Side-chain chemistry at a minibinder interface

Target, a DUF1800 domain-containing protein from a Flavobacteriales bacterium (possibly a single domain): MALIVLLLVAPGCRPEPDVSFELQGLEVTPGFATKDRLKTNEQWVAIVHTNLFQAGMPANDLYNAARVFESIGDQSIAREVLLSNFFNQPDLDLLTREEMLEDLDAFIDETYLRFYTRFPTQAERTFVREFVLNNPGMTPELVYMSFSLSDEYRYY

Starting minibinder, 93 residues: SSEELSEEIKEFVKHVNFERDFLTNFAKSSKSLDNAKVVLEALKKLLKEVEEKIKEAEEKGASFEDMELLQIAKAQVKKRIEEIEKLIEELEQ

In silico complex, binder last:
Amino acid sequence: MALIVLLLVAPGCRPEPDVSFELQGLEVTPGFATKDRLKTNEQWVAIVHTNLFQAGMPANDLYNAARVFESIGDQSIAREVLLSNFFNQPDLDLLTREEMLEDLDAFIDETYLRFYTRFPTQAERTFVREFVLNNPGMTPELVYMSFSLSDEYRYY
Amino acid sequence: SSEELSEEIKEFVKHVNFERDFLTNFAKSSKSLDNAKVVLEALKKLLKEVEEKIKEAEEKGASFEDMELLQIAKAQVKKRIEEIEKLIEELEQ
């Protein structure tokens, strides 16, 4: 019997930031698989870099990224700074919005596979497709930023 | 069955958390007033959907634990609405 423990985030309870998570609760039941290990900051940076550039992060750059987390107290701000730095790099190869729209469902599936290692549910696919189509300000960059900063991506 | 209801609730909560993050992170990353306003409306619609799900789950006799998952999801959407309202206020200045 494989039982995965769900830690509930309830009023007055201290959230568990490790195997359970301080954010949305994690519950373990038969037939339910959840992500329950928080990436370390260094893991997150290295994995984001691989997902964006299709290449491993150079060791010196990883060291410098770790220093950003050390010098910025707010981890959410630190992640935003590092993402901004990645998206400003000239060797980042992103689709244009027009290229994304040529086969939007393929872009959505590839994005889910790249960041979440799964396919979208039908509800997720419909939501993302309609949001992208209805919002011309949504670009491939902003899709990737949204996925990189998501709670699901912070866990394994 | 109660196991099917629990699974349905967990899948709903996962979807809500995804929509919440996708919308919020889009607004914050774009720093566009127009995009933030679009996101605010979308988050308010999402909140209403969560409220309706809570009512439905209560009527179906969902467990205490599953109701807590729904209430947490609701609180997290409300928090993001407040954050986007603040962002809009800042962008209008």
């Amino acid at each position: 019997m494989a039982l995965i423990v769900l830690l509930l985030v309830a009023p007055g309870c201290r959230p568990e930031p490790d195997v359970s998570f301080e954010l949305q609760g994690l519950e373990v039941t038969p037939g339910f698989a959840t992500k329950d290990r928080l990436k370390t900051n260094e893991q997150w940076v290295a994995i984001v870099h691989t997902n964006l550039f299709q290449a491993g992060m150079p060791a010196n750059d990883l060291y410098n990224a770790a220093r950003v987390f050390e010098s910025i107290g707010d981890q959410s701000i630190a992640r935003e700074v590092l993402l901004s730095n990645f998206f400003n790099q000239p060797d980042l190869d992103l689709l244009t919005r027009e290229e994304m729209l040529e086969d939007l469902d393929a872009f959505i599936d590839e994005t889910y596979l790249r960041f979440y290692t799964r396919f979208p549910t039908q509800a997720e696919r419909t939501f993302v497709r309609e949001f992208v189509l209805n919002n011309p300000g949504m670009t491939p960059e902003l899709v990737y930023m949204s996925f990189s900063l998501s709670d699901e991506y912070r866990y394994y | 069955s109660s196991e099917e209801l629990s699974e349905e609730i967990k899948e709903f909560v996962k979807h809500v958390n995804f929509e919440r993050d996708f919308l919020t992170n889009f607004a914050k990353s774009s720093k566009s007033l127009d995009n933030a306003k679009v996101v605010l409306e979308a988050l308010k619609k999402l909140l209403k959907e969560v409220e309706e799900k809570i009512k439905e789950a209560e009527e179906k006799g969902a467990s205490f634990e599953d109701m807590e998952l729904l209430q947490i999801a609701k609180a997290q959407v409300k928090k993001r609405i407040e954050e986007i309202e603040k962002l809009i206020e800042e962008l209008e200045q």

The site is largely helical. Target Tyr112, Tyr116, Phe127, Val128, Phe131, Met138, Leu142 and Phe147 supply aromatic and aliphatic surface, bordered by acidic Glu124 and Asp151. The binder lays its first helix across it.

All structures and effects here come from computation, not from experiment. Each trial mutates the binder and is compared with the reference, the best design so far.

Trial 1 introduces p.Phe18Asp/p.Leu23Tyr, and the calculation strongly disfavors it. In the first helix, Phe18 rests against target Tyr112, Tyr116, Glu124, Phe127, Val128 and Phe147, and Leu23 against target Phe127 and Phe131. The variant cannot be placed reliably. A carboxylate plausibly suits neither the rings nor the acid around position 18, though the bulkier tyrosine may also contribute.

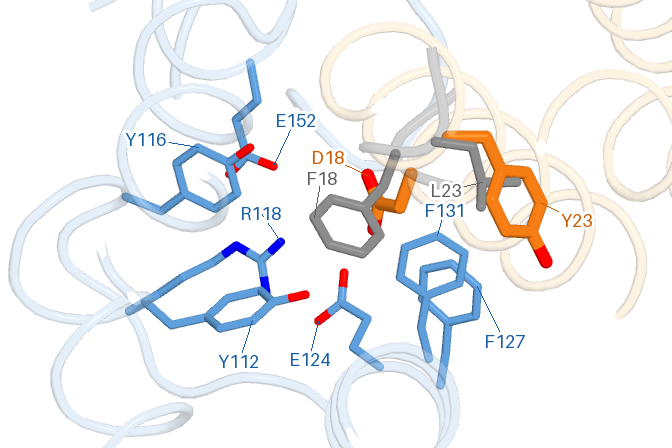
Mutations p.Phe18Asp/p.Leu23Tyr near target Tyr112, Tyr116, Phe127 and Phe131, with old side chains gray, new ones orange and target residues blue. Each close-up shows one of several predicted models, with close polar atoms joined by dashes; the discussion ignores those that don't recur across predictions.

Trial 2, p.His15Arg/p.Phe18Lys, leaves predicted affinity about the same. His15, a turn before Phe18, touches target Ala123 and Glu124, whereas Arg15 finds no lasting partner. The binder shifts, and Lys18 trades aromatic packing for a salt bridge to target Glu124, despite lying near target Arg118. That bridge may offset the loss. The reference stays.

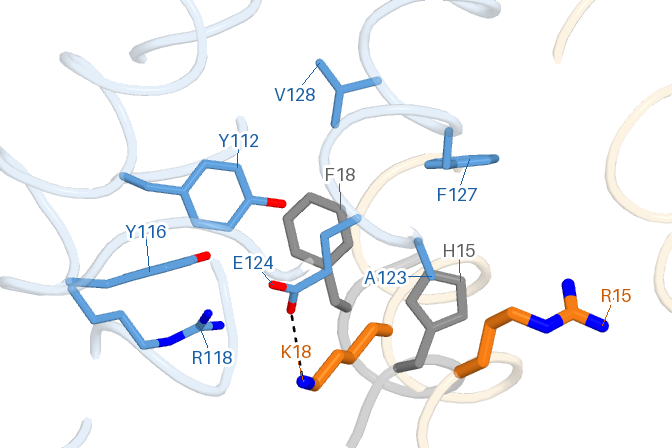
Mutations p.His15Arg/p.Phe18Lys near target Arg118, Ala123 and Glu124.

Trial 3 tests p.Arg20Leu/p.Asp21Tyr, and the modelled interaction gets much weaker. These first-helix neighbors both engage target Asp151: Arg20 through a salt bridge, and Asp21, despite its like charge, through a hydrogen bond to the backbone. Leucine forfeits the bridge. Tyr21 still hydrogen-bonds to target Asp151 but leaves target Ser150, and the backbone of binder Phe26 loses its bond to target Ser146. The larger residue may displace the helix.

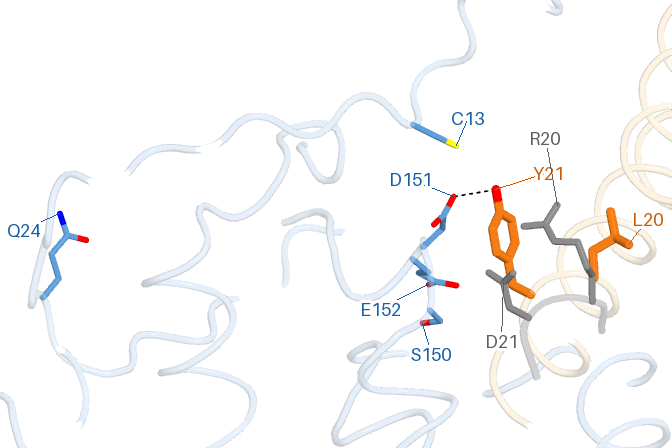
Mutations p.Arg20Leu/p.Asp21Tyr beside target Ser150 and Asp151.

Trial 4, p.Glu19Arg/p.Lys28Arg, outperforms the reference in silico. Arg19 lies on target Phe127 as the glutamate did, and a cation generally suits an aromatic face better than an anion. Near the end of the same helix, Lys28 has no steady partner, while Arg28 forms a salt bridge with target Glu80. Either could explain the gain, and both are carried into the new reference.

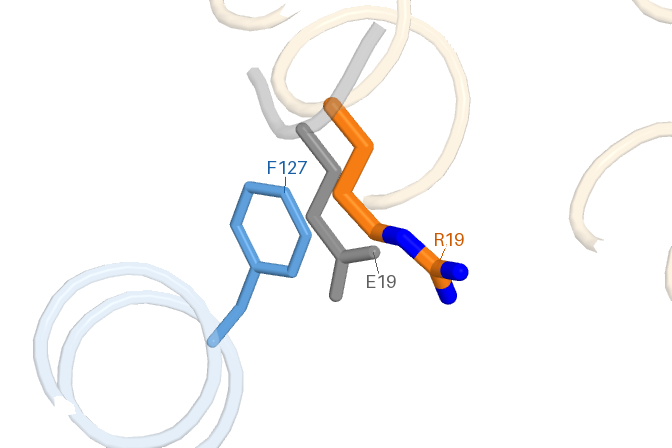
Mutation p.Glu19Arg beside target Phe127.

With p.Phe18Lys/p.Lys31Asn, trial 5 is far less likely to bind, by the model. The Phe18 ring is removed, along with a loop lysine that grazes target Glu80, and no dependable pose emerges. Lys18 is tolerated in trial 2, so its effect may depend on the surrounding sequence, or Asn31 may be responsible.

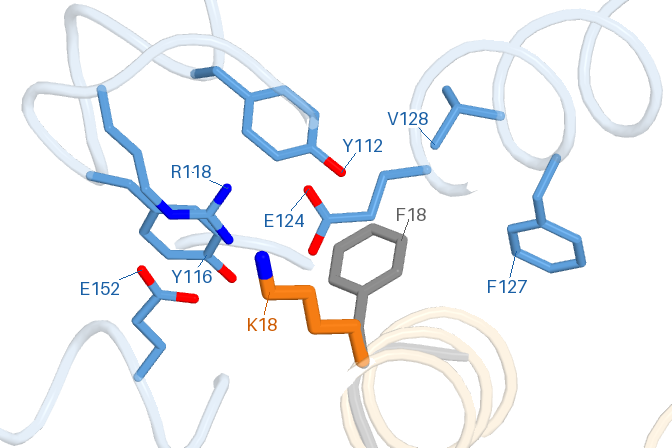
Mutation p.Phe18Lys, overlaid on the earlier design's pose, near target Tyr116, Arg118 and Glu124.

Trial 6 makes p.Arg20Gln/p.Asp21Phe, and predicted affinity is much lower. The binder's placement becomes uncertain. Glutamine lacks the charge that pairs with target Asp151, and a phenyl ring cannot hydrogen-bond to that residue's backbone. As in trial 3, the two losses cannot be separated.

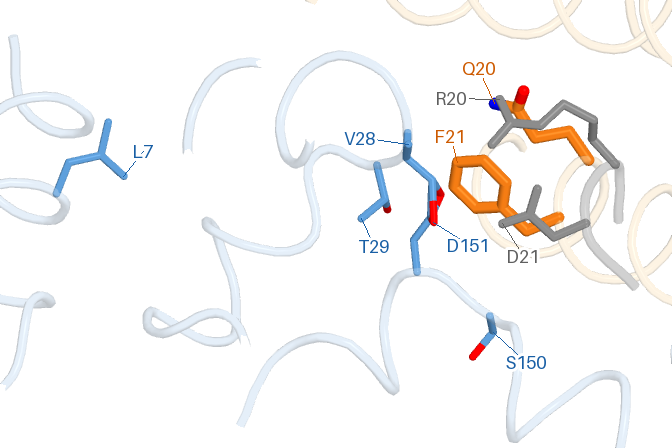
Mutations p.Arg20Gln/p.Asp21Phe near target Ser150 and Asp151.

In trial 7, p.Phe22Thr/p.Lys79Tyr underperforms by a wide margin in silico. Phe22, a turn beyond Phe18, nestles among target Phe127, Val128, Phe131, Met138 and Phe147, while Lys79 in the third helix has no regular contact. The model finds no convincing arrangement. The likelier cause is threonine, which is small and polar for this hydrophobic hollow.

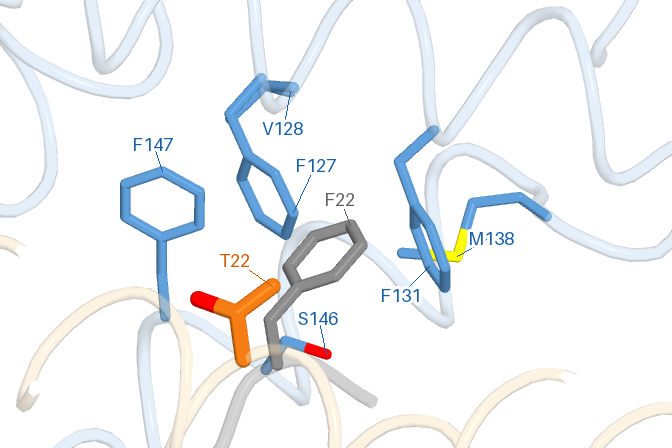
Mutation p.Phe22Thr among target Phe127, Phe131, Met138 and Phe147.

Trial 8, p.Phe18Ile/p.Arg19Lys, is disfavored by the calculation. Lys19 keeps the contact with target Phe127, but Ile18 reaches only target Glu124. Binder His15 gains a hydrogen bond to target Thr121, evidently without making up the difference. A short, branched side chain seems unable to cover the surface that the ring does.

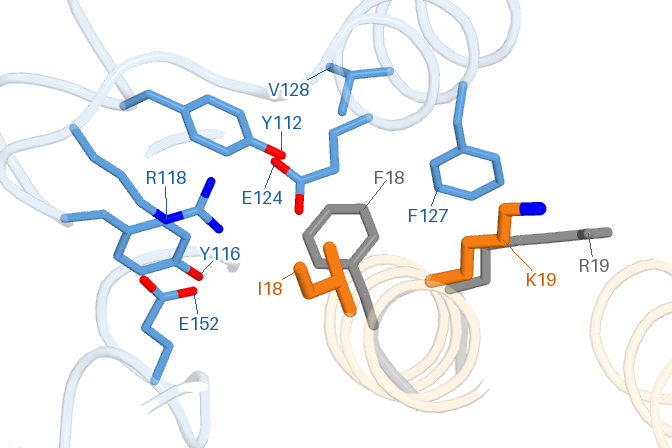
Mutations p.Phe18Ile/p.Arg19Lys near target Tyr116, Glu124 and Phe127.

For trial 9, p.Phe22Tyr/p.Phe26Leu, the modelled interaction gets far weaker. Phe26 continues the first helix's aromatic stripe, covering target Phe131, Gly137, Met138 and Leu142. The variant has no trustworthy pose. A hydroxyl may be hard to bury at position 22, leucine may underfill position 26, or both.

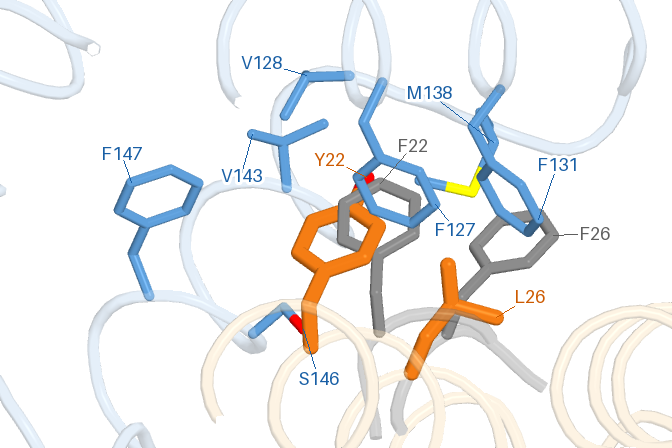
Mutations p.Phe22Tyr/p.Phe26Leu near target Phe131, Met138 and Phe147.

Trial 10 brings p.Lys14Leu/p.Glu65Arg, and predicted affinity is higher. Neither original residue holds a steady contact. Now Leu14 in the first helix meets target Phe32, and Arg65 in the third forms a salt bridge with target Glu27. Both extend the interface onto a target loop with complementary chemistry, and this design becomes the reference.

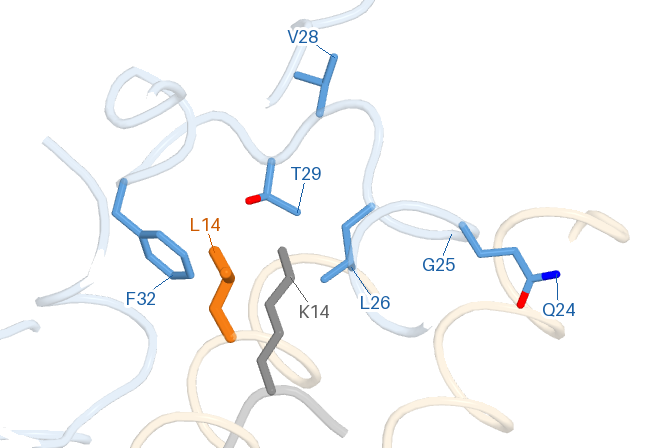
Mutation p.Lys14Leu near target Thr29 and Phe32.

Trial 11, p.Lys10Phe/p.Phe18Met, is less likely to bind, by the model. Early in the first helix, position 10 exchanges target Thr29 for target Val28. Met18 retains target Glu124 and Phe127 but loses the tyrosines, Val128 and Phe147. A flexible hydrophobic chain appears to be an incomplete substitute for the ring, although Phe10 may share the cost.

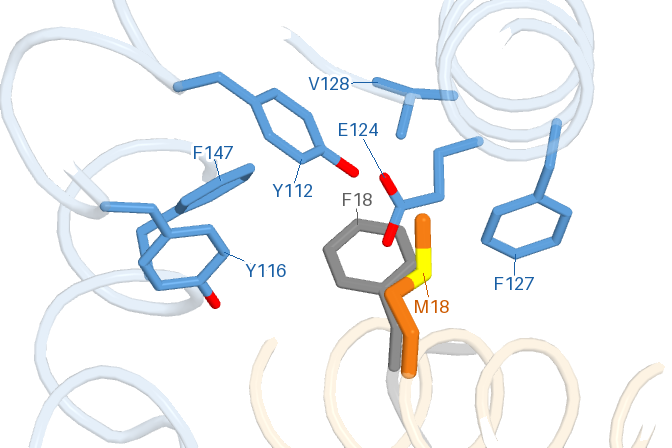
Mutation p.Phe18Met near target Tyr112, Tyr116, Glu124 and Phe127.

Trial 12 tries p.Phe26Tyr/p.Arg65Glu and performs much like the reference in silico, so neither is kept. Tyr26 preserves the phenylalanine's contacts, while the restored Glu65 gives up the bridge to target Glu27. This suggests that Leu14 matters more than Arg65 in trial 10, unless the tyrosine is masking a loss.

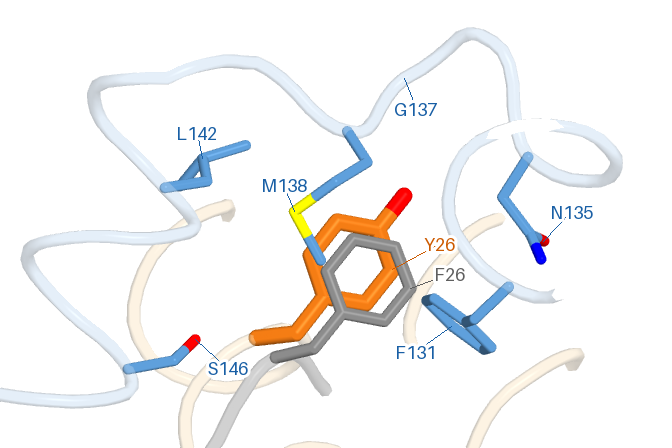
Mutation p.Phe26Tyr near target Phe131, Gly137, Met138 and Leu142.

After p.Arg19Phe/p.Lys79Pro in trial 13, the modelled interaction is essentially unchanged. Phe19 touches target Glu124 as well as Phe127, but binder Phe18 slips off target Phe127, so gain and loss may cancel. Pro79 stays clear of the target and carries no evident penalty, although proline usually disturbs helices. The reference stands.

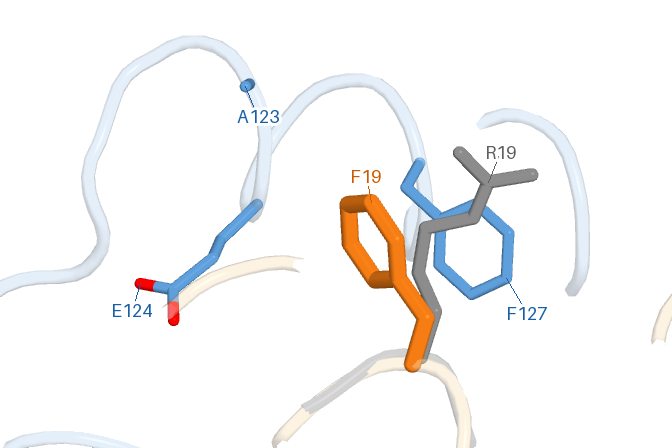
Mutation p.Arg19Phe beside target Glu124 and Phe127.

Trial 14, p.Asp21Phe/p.Val38Leu, is heavily disfavored by the calculation, and no reliable complex results. Val38, in the second helix, only brushes target Phe131 and Asn135. Arg20 is intact this time, so the recurring aromatic at position 21 is the stronger suspect: it removes a compact acceptor for the backbone of target Asp151.

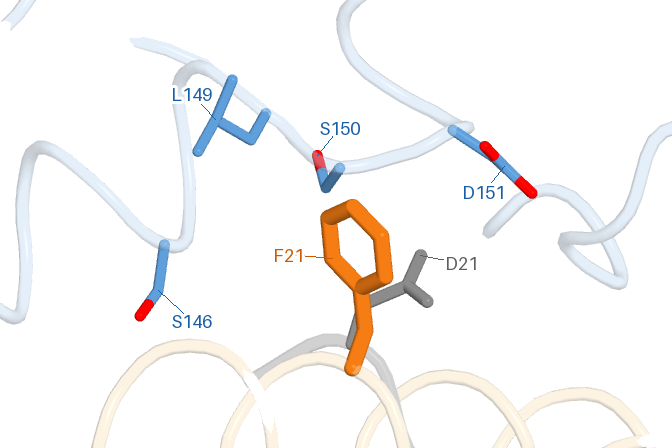
Mutation p.Asp21Phe beside target Ser150 and Asp151.

Trial 15 introduces p.Ser30Gln/p.Lys79Glu, and predicted affinity is far lower. Ser30 ends the first helix against target Leu142, whereas Gln30 only skims that residue and target Gly137. Glu79 makes no steady contact. Binder Asn25 loses its hydrogen bond to the backbone of target Leu149, and binder Phe26 its bond to target Ser146, suggesting that the longer side chain pushes the helix away.

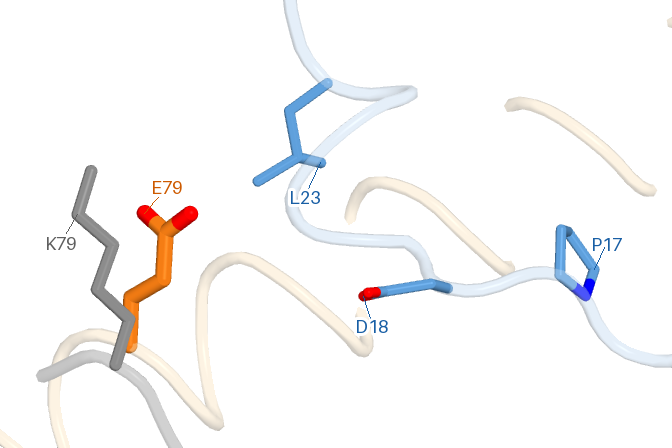
Mutation p.Lys79Glu with target Pro17, Asp18 and Leu23.

In trial 16, p.Leu23Phe/p.Gln76Glu greatly underperforms in silico. The binder shifts, yet Phe23 meets target Phe127 and Phe131 just as leucine does, and position 76 in the third helix has no lasting partner either way. The contacts do not explain the drop, though trial 1 also puts a ring at position 23.

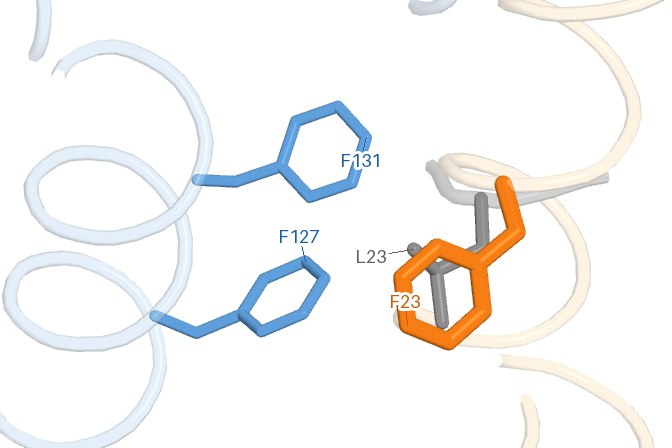
Mutation p.Leu23Phe beside target Phe127 and Phe131.

Trial 17, p.Ser30Lys/p.Leu69Ala, is much less likely to bind, by the model. Lys30 still touches target Leu142, but binder Phe26 comes away from target Gly137, again consistent with crowding at the helix end. In the third helix, Ala69 loses the leucine's hydrophobic contact with target Leu26. Both may contribute.

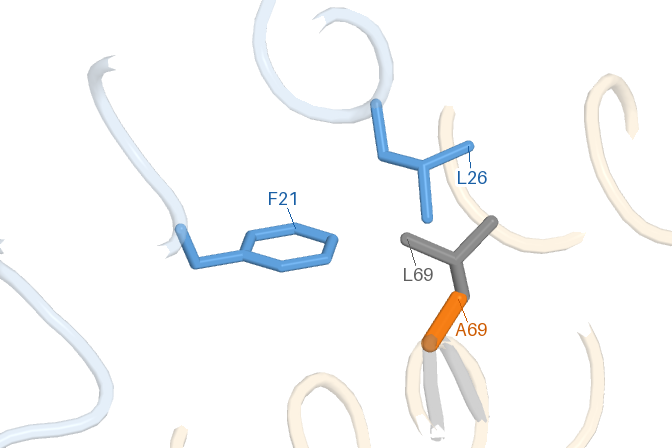
Mutation p.Leu69Ala near target Phe21 and Leu26, with the old binder overlaid on the new pose.

Trial 18 combines p.Phe18Ile/p.Leu69Met, and the modelled interaction gets considerably weaker. Ile18 again keeps only target Glu124, and Met69 fails to hold target Leu26. The drop exceeds that of trial 8, perhaps because packing is lost in two places, although the references differ.

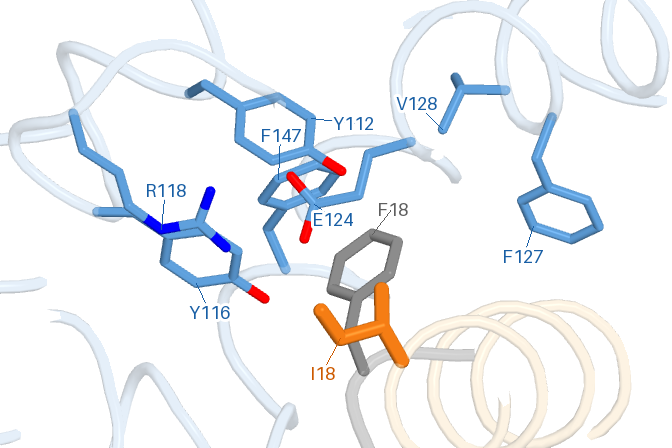
Mutation p.Phe18Ile near target Tyr112, Tyr116, Glu124 and Phe147.

The best design overall comes from trial 10 and carries p.Lys14Leu/p.Glu19Arg/p.Lys28Arg/p.Glu65Arg. Its predicted affinity is much higher than the start's and its interface is modelled with confidence, but real binding is untested.

Final sequence: SSEELSEEIKEFVLHVNFRRDFLTNFARSSKSLDNAKVVLEALKKLLKEVEEKIKEAEEKGASFRDMELLQIAKAQVKKRIEEIEKLIEELEQ

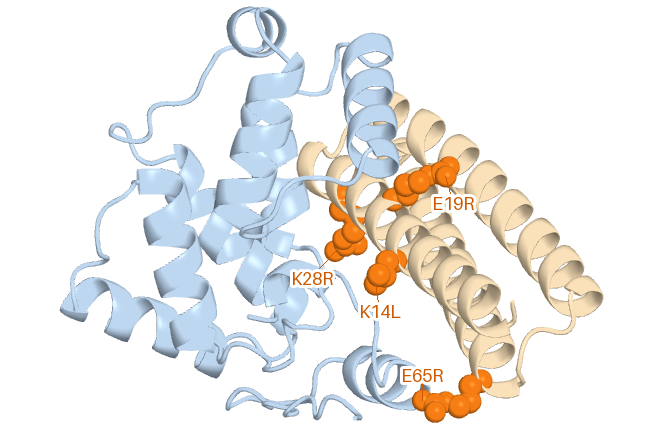
The final complex, with the target pale blue, the binder pale orange and side chains that differ from the start as orange spheres.

Because mutations come in pairs, preferences at single positions are inferences. The predictions favor an aromatic stripe on the binder's first helix: Phe18 against target Tyr112 and Tyr116, Phe22 between target Phe127 and Phe147, and Phe or Tyr at position 26 over target Met138 and Leu142. Beside it, they favor polar anchors, with Arg20 and Asp21 at target Asp151 and Asn25 along the backbone of target Ser146 and Leu149, plus a small residue at position 30.

At the rim, the model favors binder leucines at 14, 23 and 69 against hydrophobic partners, Arg or Phe at 19 on target Phe127, and Arg28 toward target Glu80. Arg65 toward target Glu27 appears more optional. The changes to avoid, by these predictions, are rings at binder positions 21 and 23, long side chains at 30, polar groups at 22, and giving up the ring at 18, where only lysine is tolerated, and only in one setting.